User: The target is a YlxR family protein from an Oscillospiraceae bacterium: MKPQRMCVVCREMKEKDQLVRVVKTKESVAIDPTLRASGRGAYVCKSAECIKNAQKRGALERSFSMKISPEIYSALEAMVSDAE

The starting design is a 94-residue minibinder: MFEGEGKIKDKDGREFIVKIKARKDKDGYYIFTFFLYDIKEKKLVNAVVLDEENVKSKKAKEFVKQFREAIENKDYKKAFKVALKLAKYILFGQ

Structure prediction before any mutation:
């Protein structure tokens, strides 16, 4: 059973394998942790378009109410490239 | 801007390549970025951003303090060693 999650950028419900998870832990922001970490999660489509729009619109900054390093967006793009 | 690269192990002894970047923000707080790569295929597995302003644990605060002191003393080898310890703690809980 694969529950769906909403992409914070395009607002569409997708299965988790179409998404990459960003998690705010107690002290940090992480991409694709073991999914057992405590903290809020935000999902973004595994697509260069959604990731670029997330950065352009500040979607992760709003989701976590914190500054997000540009490096996290670059890492998201790299992880999407490696998903194949 | 500080940059470094090294190897770390998780709790099971699996090795990874970690790339470490650190910069100060306008208020003097460090922002660390840790990129974790599978050592064999060199594929990005995880990335973590740690903002000093949000650090709560005593151990992480101590590593950031040591990192700052090393940078201030221009001891970049020590700064890198401390940054590796911080990365290991943040990524793997060690």
């Amino acid at each position: 059973m694969k529950p769906q999650r909403m992409c914070v950028v395009c607002r569409e419900m997708k299965e988790k394998d179409q998404l990459v998870r960003v998690v705010k832990t107690k002290e940090s922001v992480a991409i694709d942790p073991t999914l057992r970490a405590s903290g809020r999660g935000a999902y973004v489509c595994k697509s260069a378009e959604c990731i670029k729009n997330a950065q352009k619109r500040g979607a992760l900054e709003r989701s976590f109410s914190m500054k997000i390093s540009p490096e996290i967006y670059s890492a998201l793009e790299a992880m999407v490239s490696d998903a194949e | 801007m500080f940059e470094g690269e090294g190897k770390i192990k998780d709790k099971d002894g699996r090795e990874f390549i970690v790339k470490i970047k650190a910069r100060k923000d306008k208020d003097g707080y460090y922002i660390f970025t840790f990129f974790l790569y599978d050592i064999k295929e060199k594929k990005l597995v995880n990335a973590v951003v740690l903002d000093e302003e949000n650090v709560k644990s005593k151990k992480a605060k101590e590593f950031v303090k040591q990192f700052r002191e090393a940078i201030e003393n221009k001891d970049y080898k020590k700064a890198f060693k401390v940054a590796l310890k911080l990365a290991k703690y943040i990524l793997f809980g060690q």

How does it sit on the target?

Expert: Its fourth strand pairs with a target strand, with backbone hydrogen bonds from binder A47 and V49 to target I31 and V29. Binder T33 and F35 rest against a target helix, D25 forms a salt bridge with target K67, and the K56–S57 loop holds target E27. These structures and every effect on binding are computed predictions, not measurements.

User: Is the binder substitution D25->F likely to hurt the interaction?

Expert: Yes, it is predicted to hurt, so the starting design remains the reference, the best so far. Phenylalanine cannot replace the salt bridge from strand 2 to target K67. That may explain the loss, though the variant has no reliable pose.

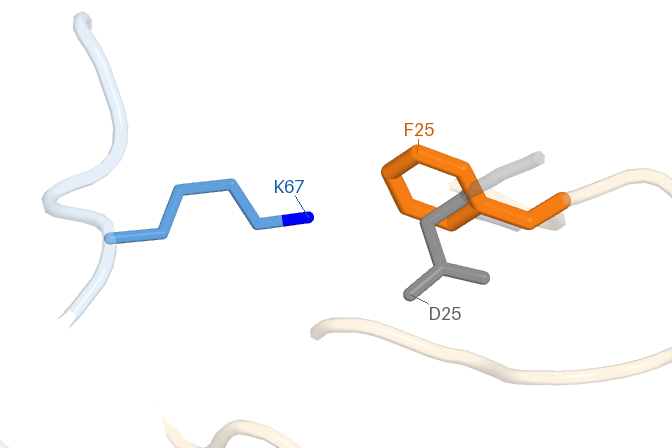
D25->F near target K67, overlaid on the earlier pose, with the old side chain gray, the new orange and the target blue. Dashes in these pictures mark polar contacts in a single prediction; the text counts only contacts that most of the models share.

User: Compare A47->P plus V48->I with the reference: which binds more tightly?

Expert: The reference, by prediction. Binder A47 bonds to the backbone of target I31 and V48 lies against target A30, whereas the variant cannot be placed with confidence. Proline lacks an amide hydrogen and may disrupt strand pairing, but neither substitution is tested alone.

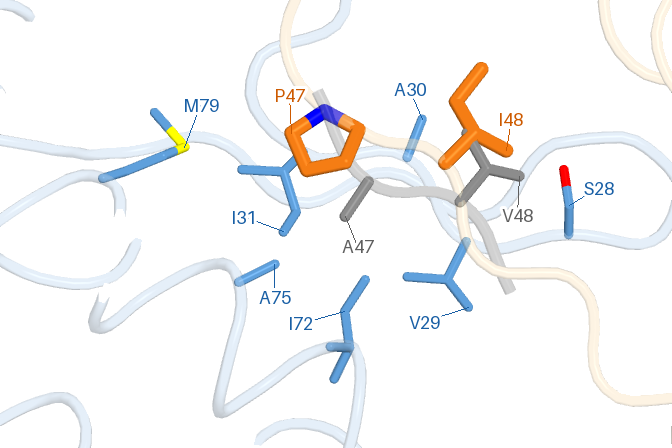
A47->P and V48->I with target residues including V29, A30 and I31.

User: Does I31->V with N46->L bind more tightly than the reference?

Expert: Yes, predicted binding is tighter, and both carry forward. In strand 3, binder I31 only grazes target K67, while V31 rests against target E71. In strand 4, L46 settles against target D32, where N46 only skims nearby residues. Either closer fit could be responsible.

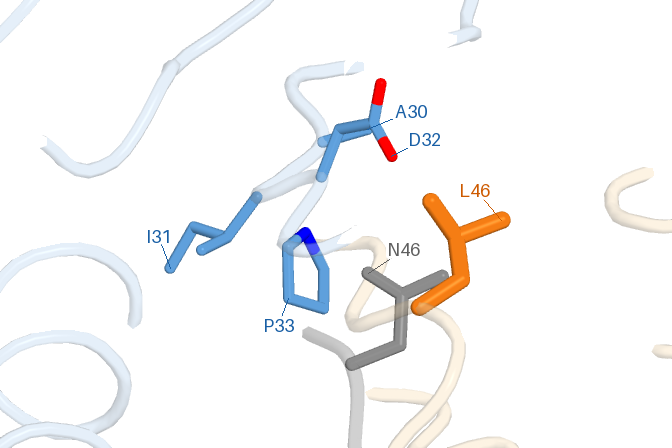
N46->L with target A30, I31, D32 and P33.

User: Is R23->F with K56->D likely to hurt?

Expert: Yes, the predicted loss is large, and the pose becomes uncertain. In the reference, binder R23 on strand 2 forms a salt bridge with target E71, and K56 makes a backbone hydrogen bond to target E27. Removing a charge pair and putting an acid near another acid could both contribute.

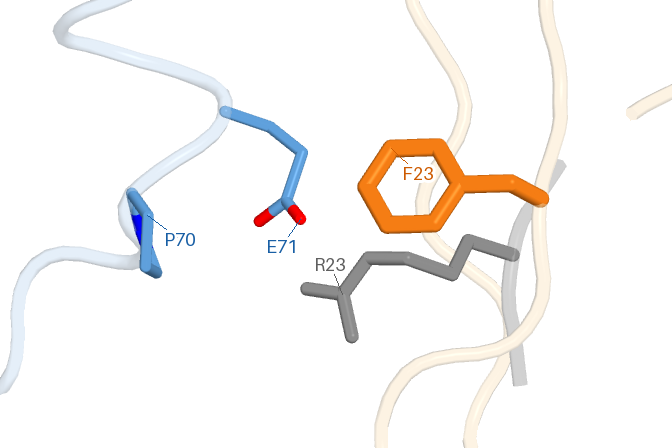
R23->F with target P70 and E71.

User: Which binds more tightly, V49->I plus N54->R or the reference?

Expert: The reference is expected to. Binder I49 keeps valine's backbone bond and its contacts with target E71 and I72. Loop residue R54 leans on target M66, which N54 only brushes, and binder R23 gains packing against target E71. These contacts don't explain the decline.

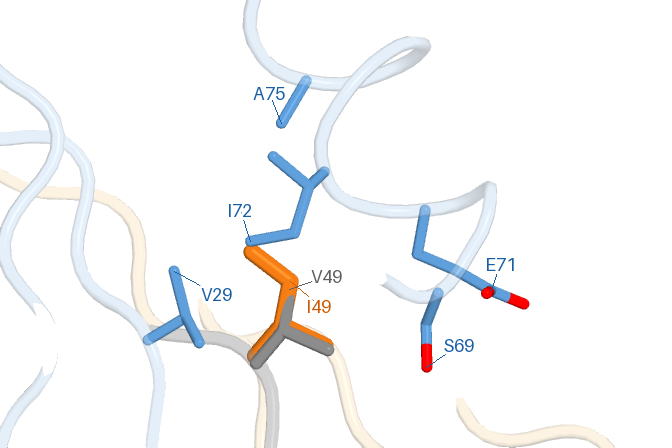
V49->I with target V29, S69, E71, I72 and A75.

User: Does E53->A tighten binding?

Expert: No, predicted binding is essentially unchanged, and the reference stays. This loop glutamate hardly reaches target K67 and alanine makes no lasting contact, so there seems little to lose here.

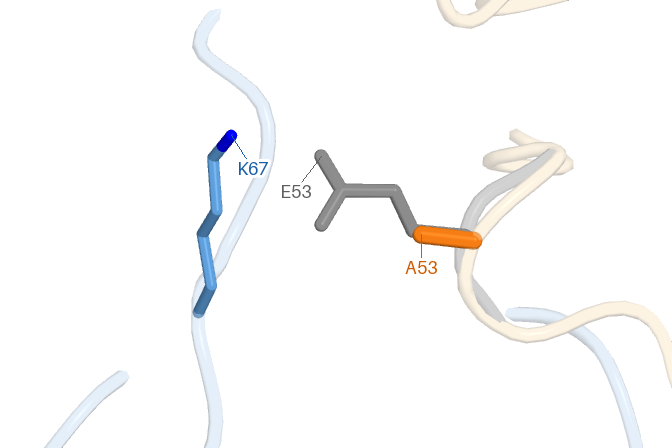
E53->A with target K67.

User: Would V31->Q hurt the interaction?

Expert: Yes, it is predicted to hurt badly, leaving no dependable pose. Binder V31 fits against target E71, and a longer, polar side chain may be hard to accommodate there.

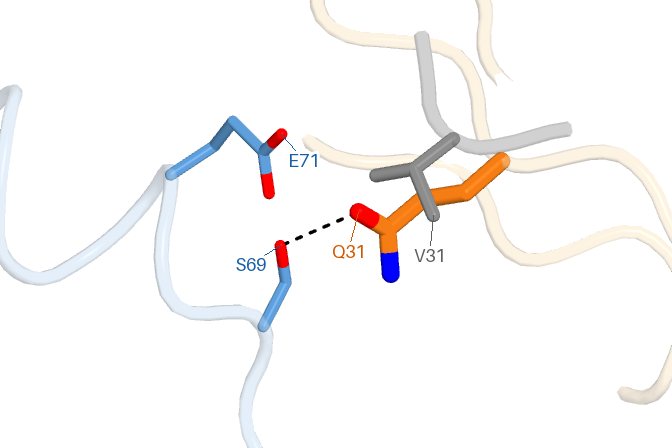
V31->Q with target S69 and E71.

User: How does L46->D plus L50->K compare with the reference?

Expert: The reference is predicted to bind far more tightly. Its strand 4 leucines, L46 and L50, lie against target D32 and E27, while the variant's placement is unresolved. Aspartate may repel target D32, and lysine may lose leucine's fit despite its complementary charge, but this round cannot separate the effects.

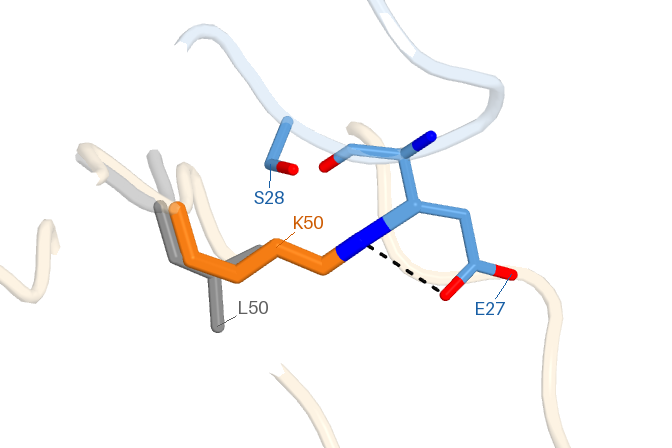
L50->K with target E27 and S28.

User: Does F35->R with V55->I bind more tightly?

Expert: No, computed binding is about the same, so neither is kept. On strand 3, F35 rests on target A75, whereas R35 only skims target A75 and A78. Either residue at loop position 55 grazes target E27. Binder L44 gains contact with target P33, while S57 loses a hydrogen bond to target E27.

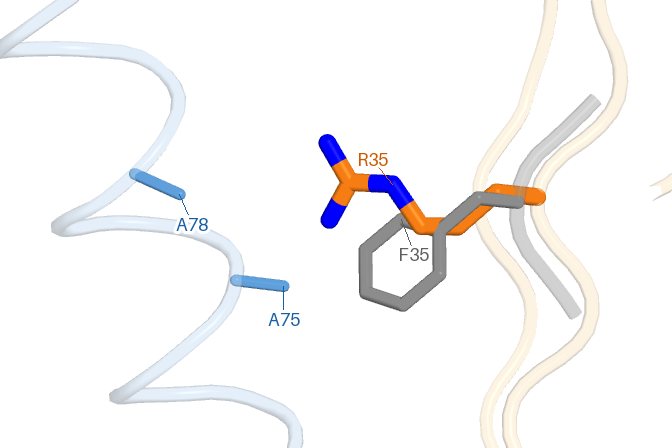
F35->R with target A75 and A78.

User: Is L44->V with V48->L likely to hurt?

Expert: No, the predicted interaction stays about the same, and the reference stands. Loop position 44 meets target M79 with either side chain. Binder L48 sits more firmly against target S28 and A30 than V48 does, without evident net benefit.

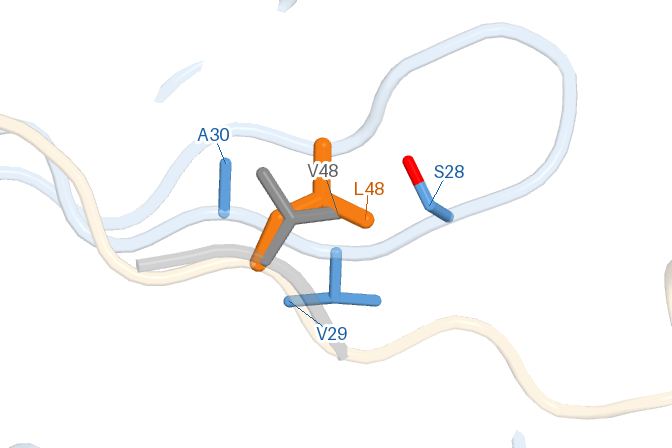
V48->L with target S28, V29 and A30.

User: Which binds more tightly, R23->H plus K56->R or the reference?

Expert: The reference, according to the prediction. Binder H23 touches and hydrogen-bonds to target E71 but lacks arginine's salt bridge. Binder R56 loses the backbone hydrogen bond to target E27 and only brushes it. Either loss could matter.

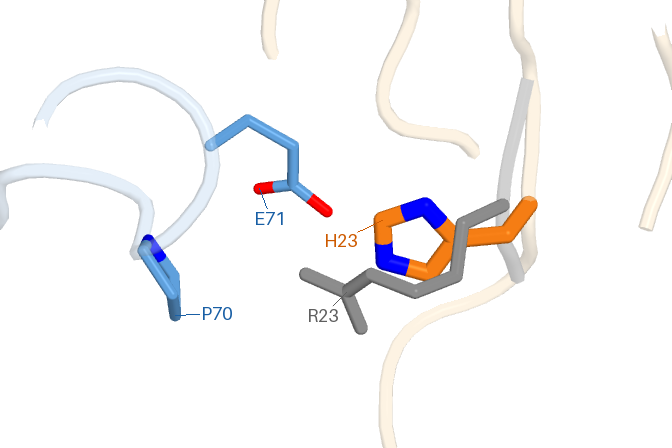
R23->H with target P70 and E71.

User: Does D51->K with Y89->F tighten binding?

Expert: No, modelled binding is weaker. On strand 4, D51 hydrogen-bonds to target S69, whereas K51 merely grazes target E27. Binder V31 also loses its contact with target E71, and S57 a hydrogen bond to target E27. Position 89, in binder helix 2, makes no stable contact either way, so D51->K is the likelier cause.

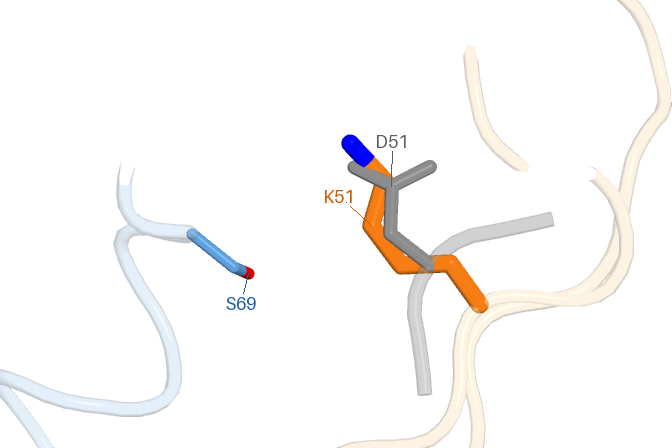
D51->K with target S69.

User: Is K56->Y likely to hurt?

Expert: No, binding is expected to stay much the same, and the reference is unchanged. Tyrosine keeps the backbone hydrogen bond to target E27 and adds packing against target K26 and E27. The backbone may matter more here than added bulk.

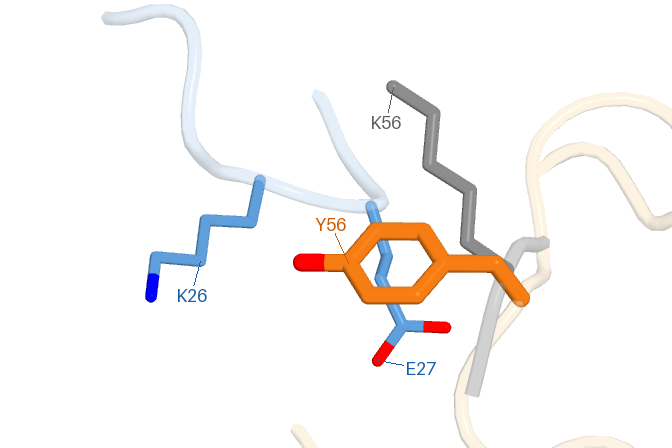
K56->Y with target K26 and E27.

User: Compare D12->K plus A60->S with the reference: which binds more tightly?

Expert: The variant is predicted to, and it becomes the reference. In binder helix 1, A60 scarcely reaches target E27, but serine's hydroxyl hydrogen-bonds to it, and binder I90 now rests against it too. Loop position 12 has no lasting contact before or after. Serine offers the more direct explanation, though the charge reversal could contribute.

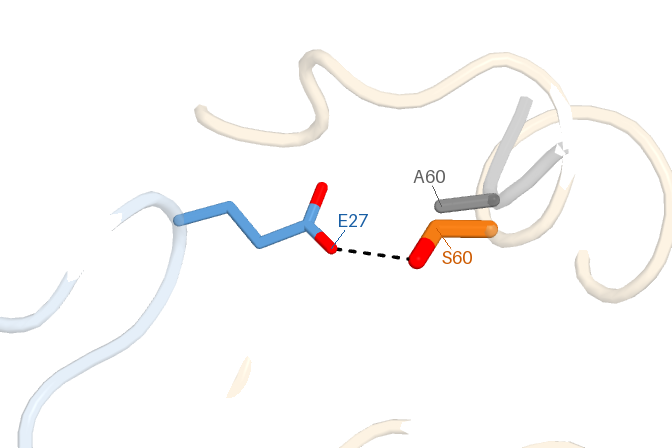
A60->S with target E27.

User: Does R23->H alone bind more tightly?

Expert: No, predicted binding is weaker. Histidine again trades the salt bridge with target E71 for a hydrogen bond and packing. With the substitution isolated, this suggests that a shorter, mostly neutral ring cannot match arginine's reach and charge.

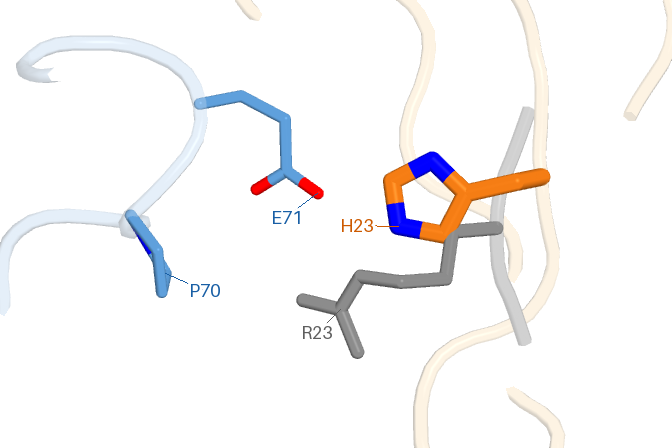
R23->H with target P70 and E71.

User: Would D51->L with S60->Y hurt?

Expert: Yes, the computed loss is large. Binder L51 gives up the hydrogen bond to target S69, only skimming it and target K67. Binder Y60 lies against target E27 without serine's hydrogen bond, and I90 loses its contact there. Extra packing between binder R23 and target E71 apparently cannot compensate.

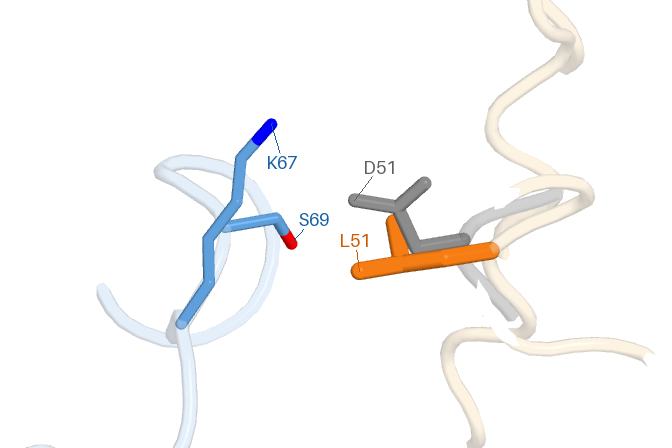
D51->L with target K67 and S69.

User: Which binds more tightly, D51->L alone or the reference?

Expert: The prediction favors the reference. The hydrogen bond to target S69 goes, as do binder E53's salt bridge with target K67 and the holds of binder S60 and I90 on target E27. Aspartate may therefore help position this whole region. The previous round's loss is larger, suggesting that S60->Y adds its own cost.

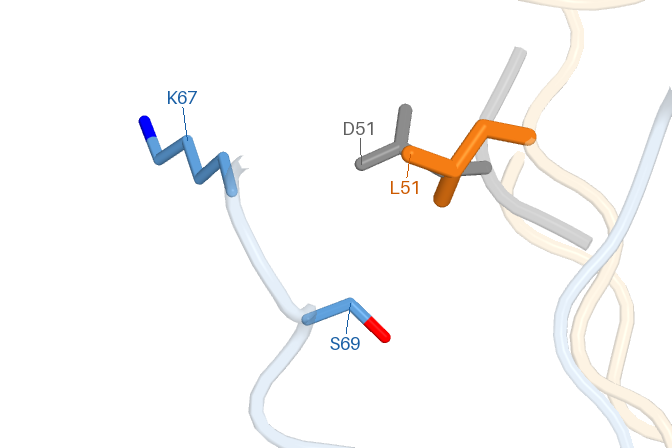
D51->L with target K67 and S69.

User: Does V49->F bind more tightly than the reference?

Expert: Yes, predicted binding is tighter, and it carries forward. Binder F49 keeps the backbone bond to target V29 and the contacts with target E71 and I72, and also reaches target I31 and A75. The ring plausibly fills a largely hydrophobic space between the target's strand and helix. Other contacts shift: for example, binder D25 regains its salt bridge with target K67, while L44 leaves target M79.

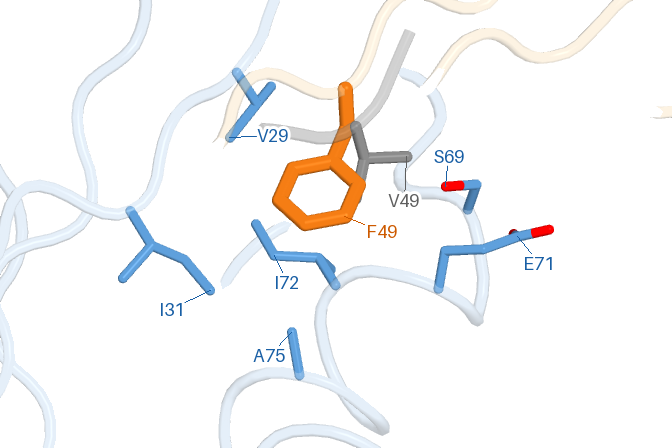
V49->F with target V29, I31, S69, E71, I72 and A75.

User: Is K43->R with F49->V likely to hurt?

Expert: Yes, it is expected to. Valine no longer reaches target I31 and A75, and binder D25's salt bridge goes, although some earlier packing returns. Loop position 43 has no steady contact with either side chain, so losing the ring is the likely cause.

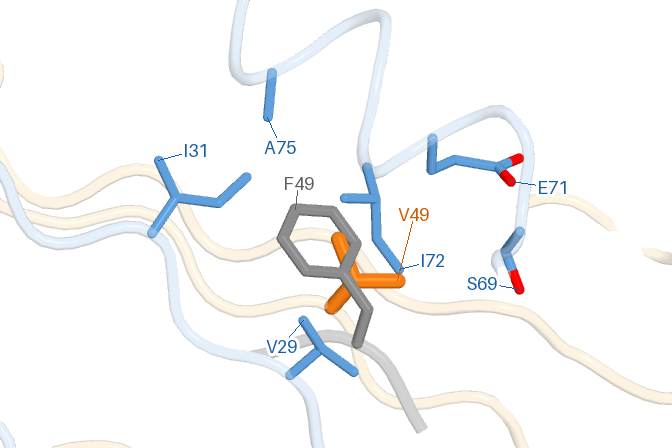
F49->V with target V29, I31, S69, E71, I72 and A75.

User: Which design is best overall, and what does this target want?

Expert: The best carries D12->K, I31->V, N46->L, V49->F and A60->S. It has a confidently modelled interface and is predicted to bind far better than the start: MFEGEGKIKDKKGREFIVKIKARKDKDGYYVFTFFLYDIKEKKLVLAVFLDEENVKSKKSKEFVKQFREAIENKDYKKAFKVALKLAKYILFGQ

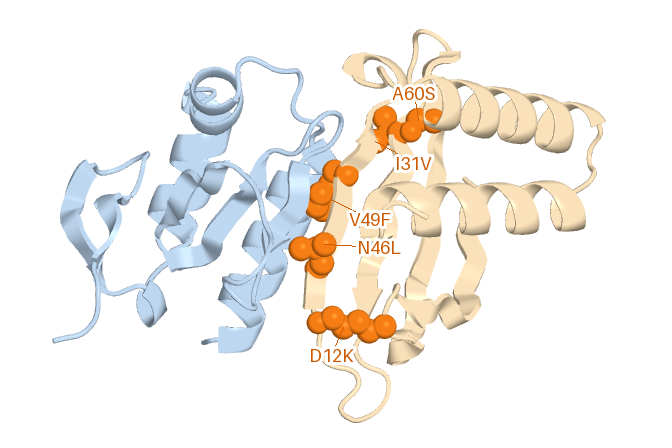
The final complex, with the target pale blue, the binder pale orange and side chains that differ from the start as orange spheres.

The predictions favor a binder strand paired through positions 47 and 49 with target I31 and V29, with phenylalanine at 49 reaching between the target's strand and helix. They favor nonpolar neighbors: compact valine at binder 31 and, less certainly, leucines at 46 and 50.

Around that core, they favor specific polar partners: arginine at 23 for target E71, aspartate at 25 for target K67, and aspartate at 51 beside the target's K67–S69 loop. Target E27 is held by the backbone at binder 56 and 57 and by serines at 57 and 60.

They argue against histidine at 23, phenylalanine at 25, glutamine at 31 and leucine at 51. Proline at 47, charges at 46 and 50, aspartate at 56 and tyrosine at 60 also look risky, though each appears only alongside another substitution.